# Reading the interface of a minibinder against ribonuclease VapC

The starting design was a 71-residue helical minibinder, set against a mostly helical surface of ribonuclease VapC from Verrucomicrobiaceae.

Target sequence: MNTLDSVLVDANVFIDLLRAGKDPAQTLLRRFDTTDLVTCGVVKSEVLRGVRSPVVRDKLAAFFNIMCFVDMPLSAWDETWQLAWRLDREGRVLPLTDLCIATCALRAEAAIVTNDRHFDHIPGLVVLPMD

Starting binder: ENVYQDLWARLSPETQERFKRALKEFPNSPDPTEESFERMFERLIESVGDEDEKEVLVALYYILKFILFGN

Predicted complex (target, then binder):
Amino acid sequence: MNTLDSVLVDANVFIDLLRAGKDPAQTLLRRFDTTDLVTCGVVKSEVLRGVRSPVVRDKLAAFFNIMCFVDMPLSAWDETWQLAWRLDREGRVLPLTDLCIATCALRAEAAIVTNDRHFDHIPGLVVLPMD
Amino acid sequence: ENVYQDLWARLSPETQERFKRALKEFPNSPDPTEESFERMFERLIESVGDEDEKEVLVALYYILKFILFGN
């Protein structure tokens, strides 16, 4: 059971919704309050770089801009490589982008919304499926 | 740093709760269209007696309208 109010939505959730012809803001706001949404630079960048329509891009940028933004100071980068080191030694090599997203979710005390099973192995991270 | 969050923070806790409730109920309305969204926000704005809060709600409405229904 999720005991956290804040949620950080993984980039793949946005990408998958767009591929399915769904509006991410309309879909996500059915489930989450605007004030509970958190994002980070990696998610925003990965999603927006892939949007070909300027109209869709501008709507999504506006949606990201209402979310609480989690910055990555030097200490967050240290937490990220330390997490990667730990998981690598356990045989769980994750993409750096996933590790950055996880670090941001942990720092924000937010659950991550994702269908990616890689996040299940990250200590202390609450994972909520999108579906 | 975030215009939406700054606007949100200017609302009283009661108005914040009414705002949250309206947005949660909107997807369950019989016809969740741009027109029904506008009508919902009009009712919310008219339910608030404070003129400063009305102005904040109008600004939040236009931000959300673009996000949800912009062309």
């Amino acid at each position: 059971m999720n005991t956290l109010d804040s949620v950080l939505v993984d980039a793949n959730v946005f990408i998958d919704l767009l591929r399915a012809g769904k509006d991410p803001a309309q879909t996500l706001l059915r489930r989450f309050d605007t004030t509970d949404l958190v994002t980070c630079g990696v998610v925003k960048s990965e999603v927006l770089r892939g949007v070909r329509s300027p109209v869709v891009r501008d709507k999504l940028a506006a949606f990201f801009n209402i979310m609480c933004f989690v910055d990555m100071p030097l200490s967050a980068w240290d937490e990220t490589w330390q997490l990667a080191w730990r998981l690598d030694r356990e045989g769980r090599v994750l993409p750096l982008t996933d590790l950055c997203i996880a670090t941001c979710a942990l720092r924000a005390e937010a659950a991550i919304v994702t269908n990616d099973r890689h996040f299940d192995h990250i200590p202390g991270l609450v994972v909520l499926p999108m579906d | 740093e975030n215009v939406y969050q700054d606007l949100w923070a200017r609302l009283s806790p009661e108005t914040q709760e009414r705002f949250k409730r309206a947005l949660k109920e909107f997807p369950n309305s019989p016809d969740p269209t741009e027109e029904s969204f506008e009508r919902m926000f009009e009712r919310l704005i008219e339910s608030v007696g404070d003129e400063d809060e009305k102005e904040v709600l109008v600004a939040l409405y236009y931000i959300l309208k673009f996000i949800l229904f912009g062309n």

At the binder's N-terminal end, Asn2, Tyr4, Gln5 and Trp8 gathered around target Thr34, Thr35 and Ile66. In helix 4, binder Phe66 and Ile67 lay along the target helix that carries Ala62, while Leu68 reached target Ala25 and Gln26. From helix 2, binder Pro27 rested on target Arg30.

All structures and outcomes here were computed, and none was checked by experiment.

## Round 1: E51G

Binder Glu51, in helix 4, had no lasting contact with the target. On this prediction, E51G would leave binding about the same. Glycine made no steady contact either, so the lost carboxylate probably mattered little to the interface. The starting design stayed.

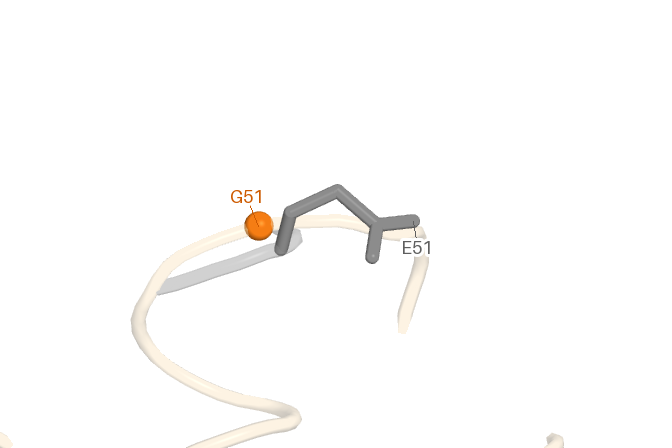
E51G, with no target residue near enough to draw; close-ups show the old side chain in gray, the new one in orange and target residues in blue. The close-ups each come from a single predicted structure, whose polar contacts are dashed; a bond that most other predictions lack is treated as absent in the text.

## Round 2: Y4H and L68E

Binder Tyr4 hydrogen-bonded to target Thr34 and lay against Thr34 and Ile66. Binder Leu68 covered target Ala25 and Gln26, with a backbone hydrogen bond to the latter. The sequence containing Y4H and L68E was predicted to bind far more loosely and was dropped. It had no reliable placement on the target. A smaller ring at position 4 or a charge replacing leucine could each have been responsible.

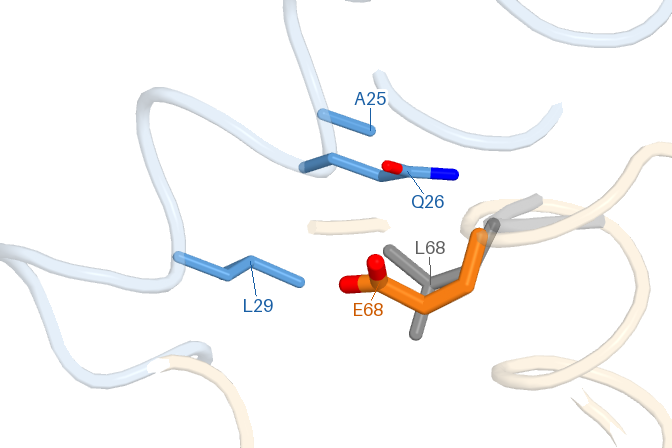
L68E, laid onto the earlier design's pose, beside target Ala25, Gln26 and Leu29.

## Round 3: Y4S and L68I

The same binder residues changed, Tyr4 at the target's Thr34/Ile66 patch and Leu68 at Ala25/Gln26. With Y4S and L68I introduced, the computed verdict was a large impairment, and the pair was discarded. Again the binding arrangement was uncertain. Isoleucine keeps leucine's hydrophobicity while serine gives up the whole ring, which casts suspicion on position 4 without isolating it.

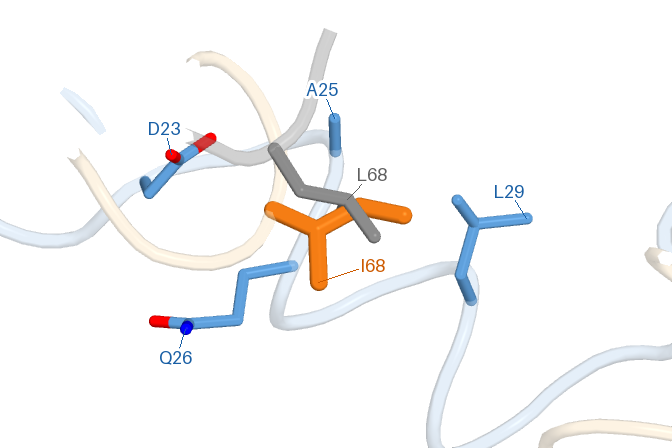
L68I near target Asp23, Ala25, Gln26 and Leu29.

## Round 4: Y4Q

This time only binder Tyr4, the partner of target Thr34 and Ile66, was replaced. As modelled, Y4Q would make binding much weaker, so tyrosine stayed. No trustworthy bound structure emerged. Glutamine can form hydrogen bonds, but its flexible amide probably could not stand in for a broad, rigid ring.

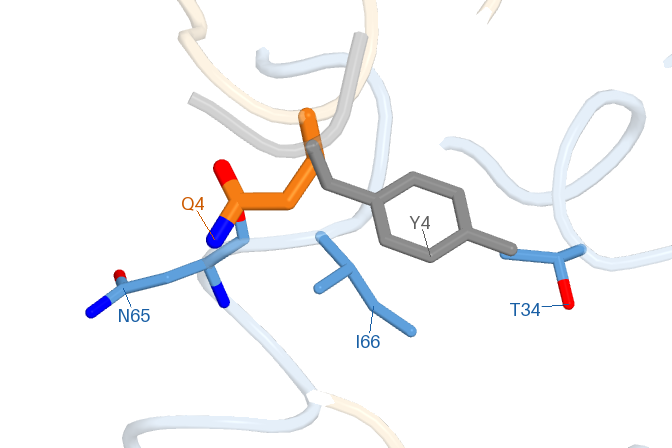
Y4Q with target Thr34, Asn65 and Ile66.

## Round 5: Y4N

Y4N put a shorter amide where binder Tyr4 had spanned target Thr34 and Ile66. This sequence was expected to bind far more loosely and was set aside. Asn4 still touched target Ile66 but no longer reached Thr34, and binder Asn2 lost its packing and hydrogen bond with that same isoleucine. The tyrosine may therefore have helped seat its neighbor too.

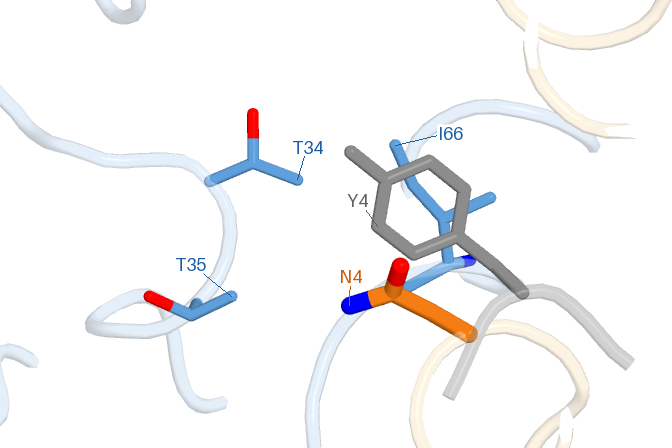
Y4N with target Thr34, Thr35 and Ile66.

## Round 6: P27K and L64V

Binder Pro27 rested on target Arg30, and binder Leu64 only grazed target Thr34 and Ile66. For P27K with L64V, the predicted verdict was essentially no change, and neither was kept. Lys27 lay across target Gln26, Leu29 and Arg30 and hydrogen-bonded to the Gln26 backbone. Val64 had no steady contact, and binder Phe66 came off target Lys59. Gains and losses may have cancelled.

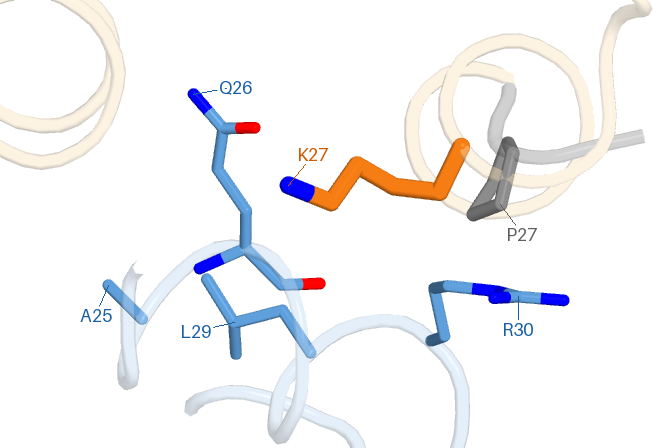
P27K beside target Ala25, Gln26, Leu29 and Arg30.

## Round 7: Q5R

Binder Gln5, in helix 1, hydrogen-bonded to the backbone of target Ile66. On this prediction, Q5R would make binding stronger, and the variant became the best design so far. Arg5 bonded instead to the backbone of target Thr35 and Leu37 and packed against Thr35 and Cys68. Arginine offers a long hydrocarbon stem and a tip suited to backbone carbonyls, so either the packing or the new bonds could have helped.

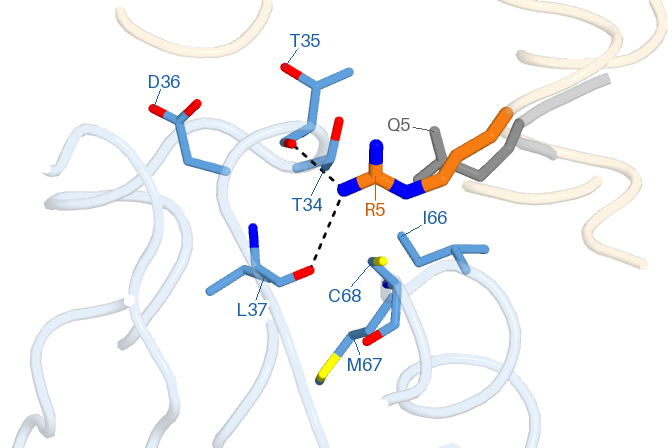
Q5R among target Thr35, Leu37, Ile66 and Cys68.

## Round 8: V48A

Binder Val48 sat in a loop with no persistent target contact. The sequence containing V48A, built on Q5R, bound with about unchanged tightness in the model and was not adopted. Ala48 also stayed out of the interface. Binder Arg5 lost its hydrogen bond to target Leu37, which suggests that bond was dispensable.

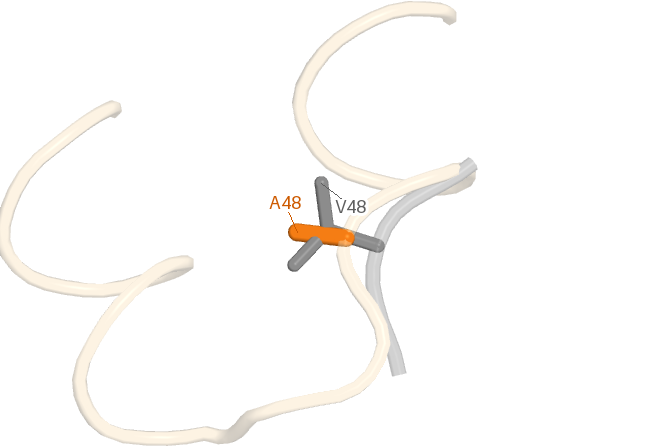
V48A, with no target residue close enough to show.

## Round 9: N28S and F66P

Binder Asn28 brushed target Arg30, while binder Phe66 lay over target Asp58, Lys59 and Ala62. With N28S and F66P, the modelled verdict was impairment, and both were dropped. Ser28 kept the marginal contact, but Pro66 merely skimmed target Lys59. Losing the aromatic surface and putting proline in a helix seems the likelier cause, though the substitutions were not separated.

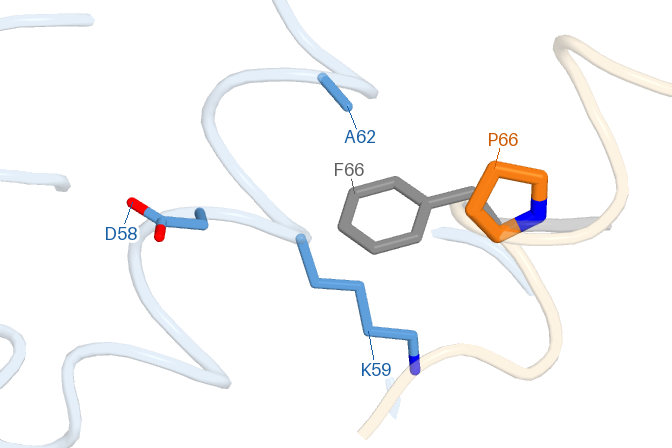
F66P opposite target Asp58, Lys59 and Ala62.

## Round 10: Y4Q and G70W

Binder Tyr4 still held target Thr34 and Ile66, and Gly70, in the binder's tail, lightly touched target Lys59. By the prediction, Y4Q with G70W would make binding much weaker, and the pair was discarded. The binder could not be placed with confidence. Y4Q alone had done the same to the starting design, so this said little about tryptophan.

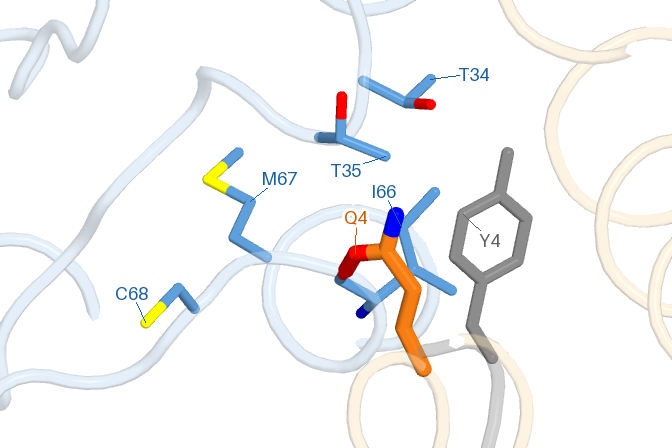
Y4Q near target Thr34, Thr35, Ile66 and Cys68.

## Round 11: Y4L and P27K

These substitutions replaced binder Tyr4, on target Thr34 and Ile66, and binder Pro27, on target Arg30. The resulting sequence was computed to bind far more loosely and was not kept. Leu4 retained only target Ile66. Lys27 stayed on target Arg30 and formed a salt bridge with Asp33, while binder Lys24 lost its own bridge to that aspartate. Binder Arg5 also lost its packing on target Thr35 and its bond to Leu37. Since P27K had been tolerated in round 6, the missing tyrosine was the stronger suspect.

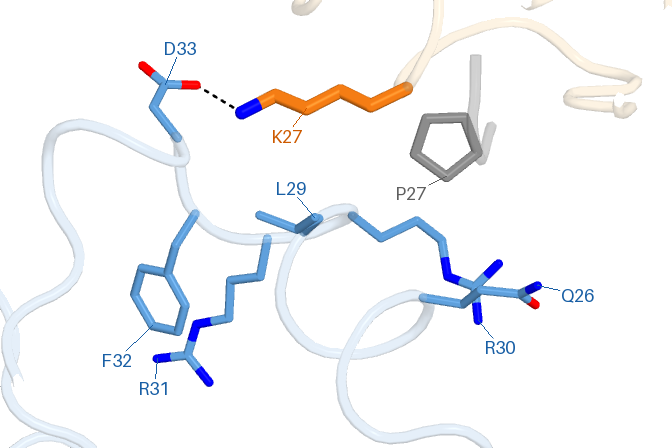
P27K with target Gln26, Leu29, Arg30 and Asp33.

## Round 12: N28Q and G70A

Binder Asn28 and Gly70 made glancing contact with target Arg30 and Lys59, respectively. With N28Q and G70A, the expected verdict was no real change, so the Q5R design stayed. Gln28 had no steady partner, while Ala70 leaned on target Lys59 and bonded to it through its own backbone. Elsewhere, binder Lys24 lost its bridge to target Asp33, and binder Arg5 lost its Thr35 packing and Leu37 bond on the target, perhaps offsetting the gain.

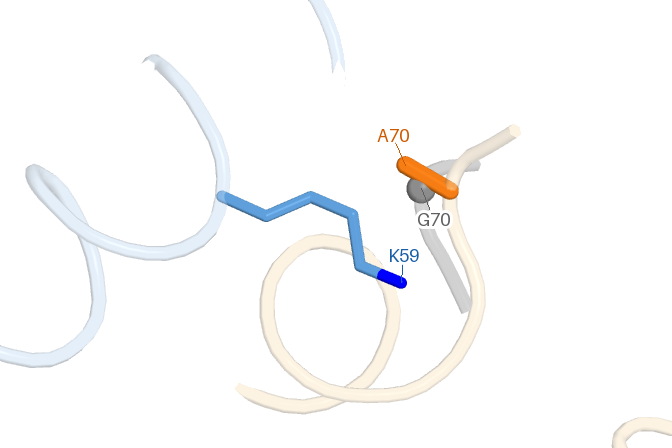
G70A next to target Lys59.

## Round 13: Y4F

Y4F removed just the hydroxyl from binder Tyr4, which hydrogen-bonded to target Thr34. On this prediction, it would make binding weaker, so tyrosine remained. Phe4 preserved the packing against target Thr34 and Ile66 but lacked the hydrogen bond. The penalty was smaller than those for glutamine or asparagine, suggesting that ring and hydroxyl both contributed.

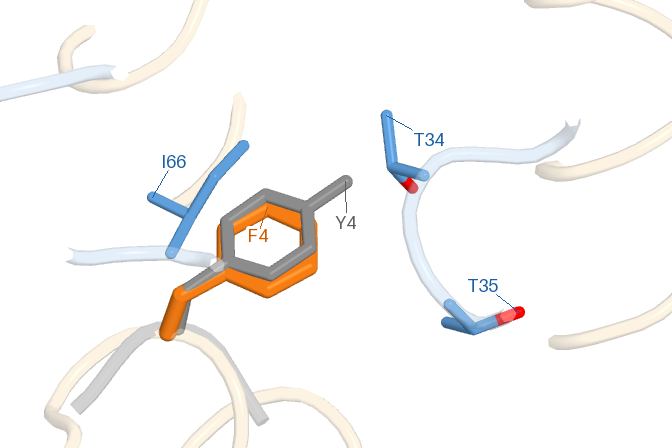
Y4F against target Thr34, Thr35 and Ile66.

## Round 14: K24Y and F66M

Binder Lys24 formed a salt bridge with target Asp33, and binder Phe66 covered target Asp58, Lys59 and Ala62. The sequence containing K24Y and F66M was predicted to bind more loosely and was dropped. Tyr24 only grazed target Arg30, and Met66 kept just target Asp58. Binder Pro27 gained contact with target Leu29, and binder Asn28 bonded to the target's Arg30 backbone, but these apparently could not repay the lost charge pair and aromatic packing.

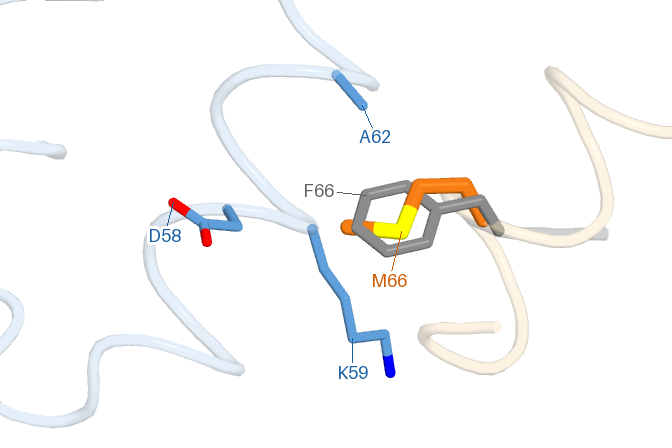
F66M opposite target Asp58, Lys59 and Ala62.

## Round 15: R5M

Binder Arg5 bonded to the backbone of target Thr35 and Leu37 and lay against Thr35 and Cys68. With R5M, the computed verdict was roughly no change, and arginine stayed. Met5 kept only the packing on target Thr35. This suggests that the gain in round 7 owed more to a long side chain reaching that threonine than to charge or hydrogen bonds.

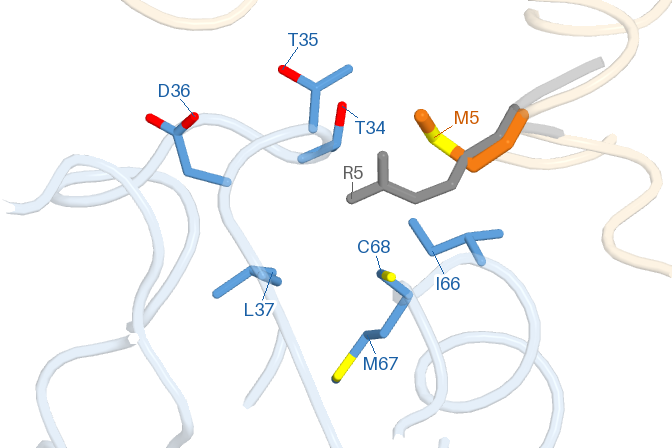
R5M among target Thr35, Leu37, Ile66 and Cys68.

## Round 16: I63L

Binder Ile63, in helix 4, made only faint contact with target Ile66. As modelled, I63L would weaken binding, and it was not kept. Leu63 had no steady target contact, and binder Asn2 lost its hydrogen bond to the target's Ile66 backbone. These small changes do not fully explain the result, although different branching may have shifted the binder's own helix packing.

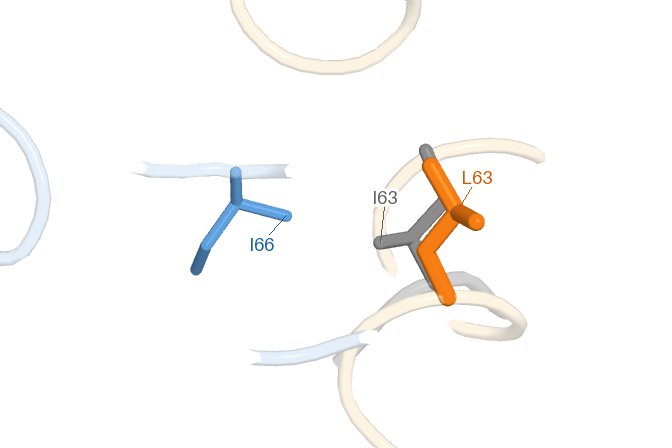
I63L near target Ile66.

## Round 17: K24R and P27L

In helix 2, binder Lys24 paired with target Asp33 and binder Pro27 rested on target Arg30. The sequence containing K24R and P27L was predicted to bind more tightly and became the best design so far.

Arg24 kept the salt bridge, packed against target Arg30 and hydrogen-bonded to the backbone of Arg30 and Arg31. Leu27 spread over target Gln26, Leu29 and Arg30, with its own backbone bonding to Arg30. Binder Asn28 also settled against that arginine and bonded to its backbone. A guanidinium group can serve a carboxylate and nearby carbonyls at once, and leucine reaches farther than proline. Both plausibly helped, but neither substitution was tested alone.

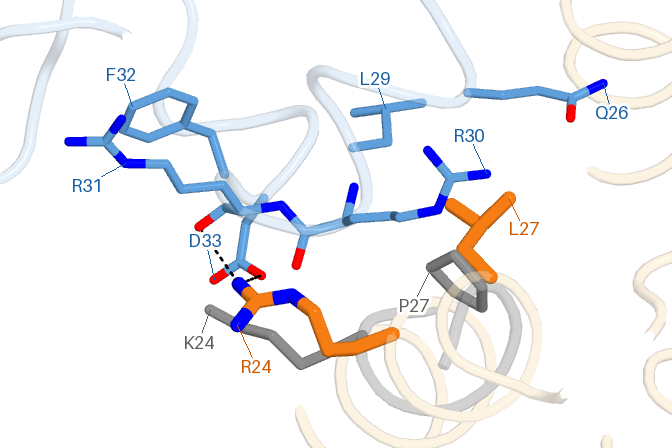
K24R and P27L with target Gln26, Leu29, Arg30, Arg31 and Asp33.

## Round 18: L27Y

Binder Leu27 lay across target Gln26, Leu29 and Arg30. With L27Y, the predicted verdict was impairment, so leucine stayed. Tyr27 kept target Leu29 and Arg30, including the backbone hydrogen bond, but lost Gln26. Binder Arg24 and Asn28 stopped packing against target Arg30, and Asn28 lost its hydrogen bond there. The bulkier ring probably kept its neighbors from closing in.

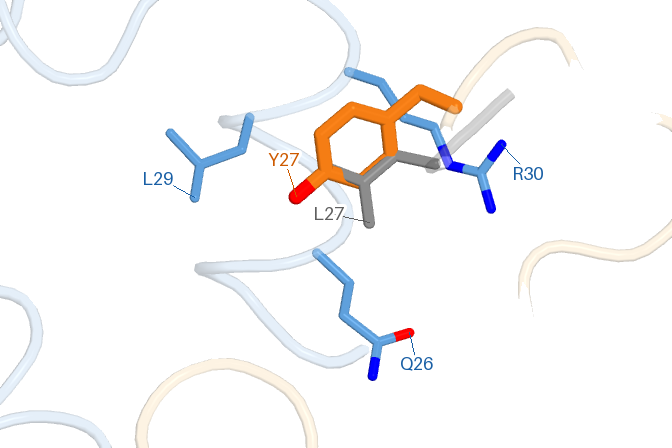
L27Y beside target Gln26, Leu29 and Arg30.

## The resulting design: Q5R, K24R and P27L

The best design overall carried Q5R, K24R and P27L. Its predicted binding was far better than the starting design's, and its interface was modelled with confidence.

Final binder: ENVYRDLWARLSPETQERFKRALREFLNSPDPTEESFERMFERLIESVGDEDEKEVLVALYYILKFILFGN

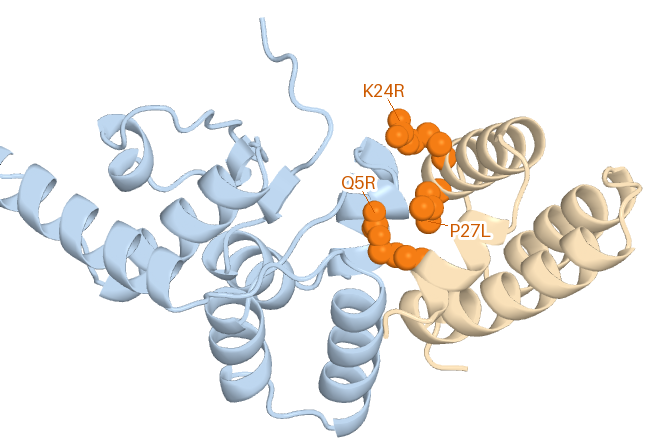
The whole final complex, with the target in pale blue, the binder in pale orange and side chains that differ from the start as orange spheres.

## What this target wants from a binder

The predictions most clearly favored tyrosine at binder position 4, with its ring on target Thr34 and Ile66 and its hydroxyl bonding to Thr34. At position 5 they favored a long side chain reaching target Thr35, with arginine and methionine faring alike. In helix 2, the preferred combination was Arg24, pairing with target Asp33 and the nearby backbone, and a medium-sized hydrophobic Leu27 over target Gln26, Leu29 and Arg30.

Binder Phe66 and Leu68 supplied hydrophobic packing from helix 4 and look worth keeping, although they were only changed alongside other residues. Binder Asn2, Trp8 and Ile67 also sat in the interface but were never varied.

The predictions argued against replacing binder Tyr4, even with phenylalanine, against tyrosine at position 27, and against leucine at position 63. Substitutions away from the interface, at binder positions 48 and 51, brought no predicted benefit.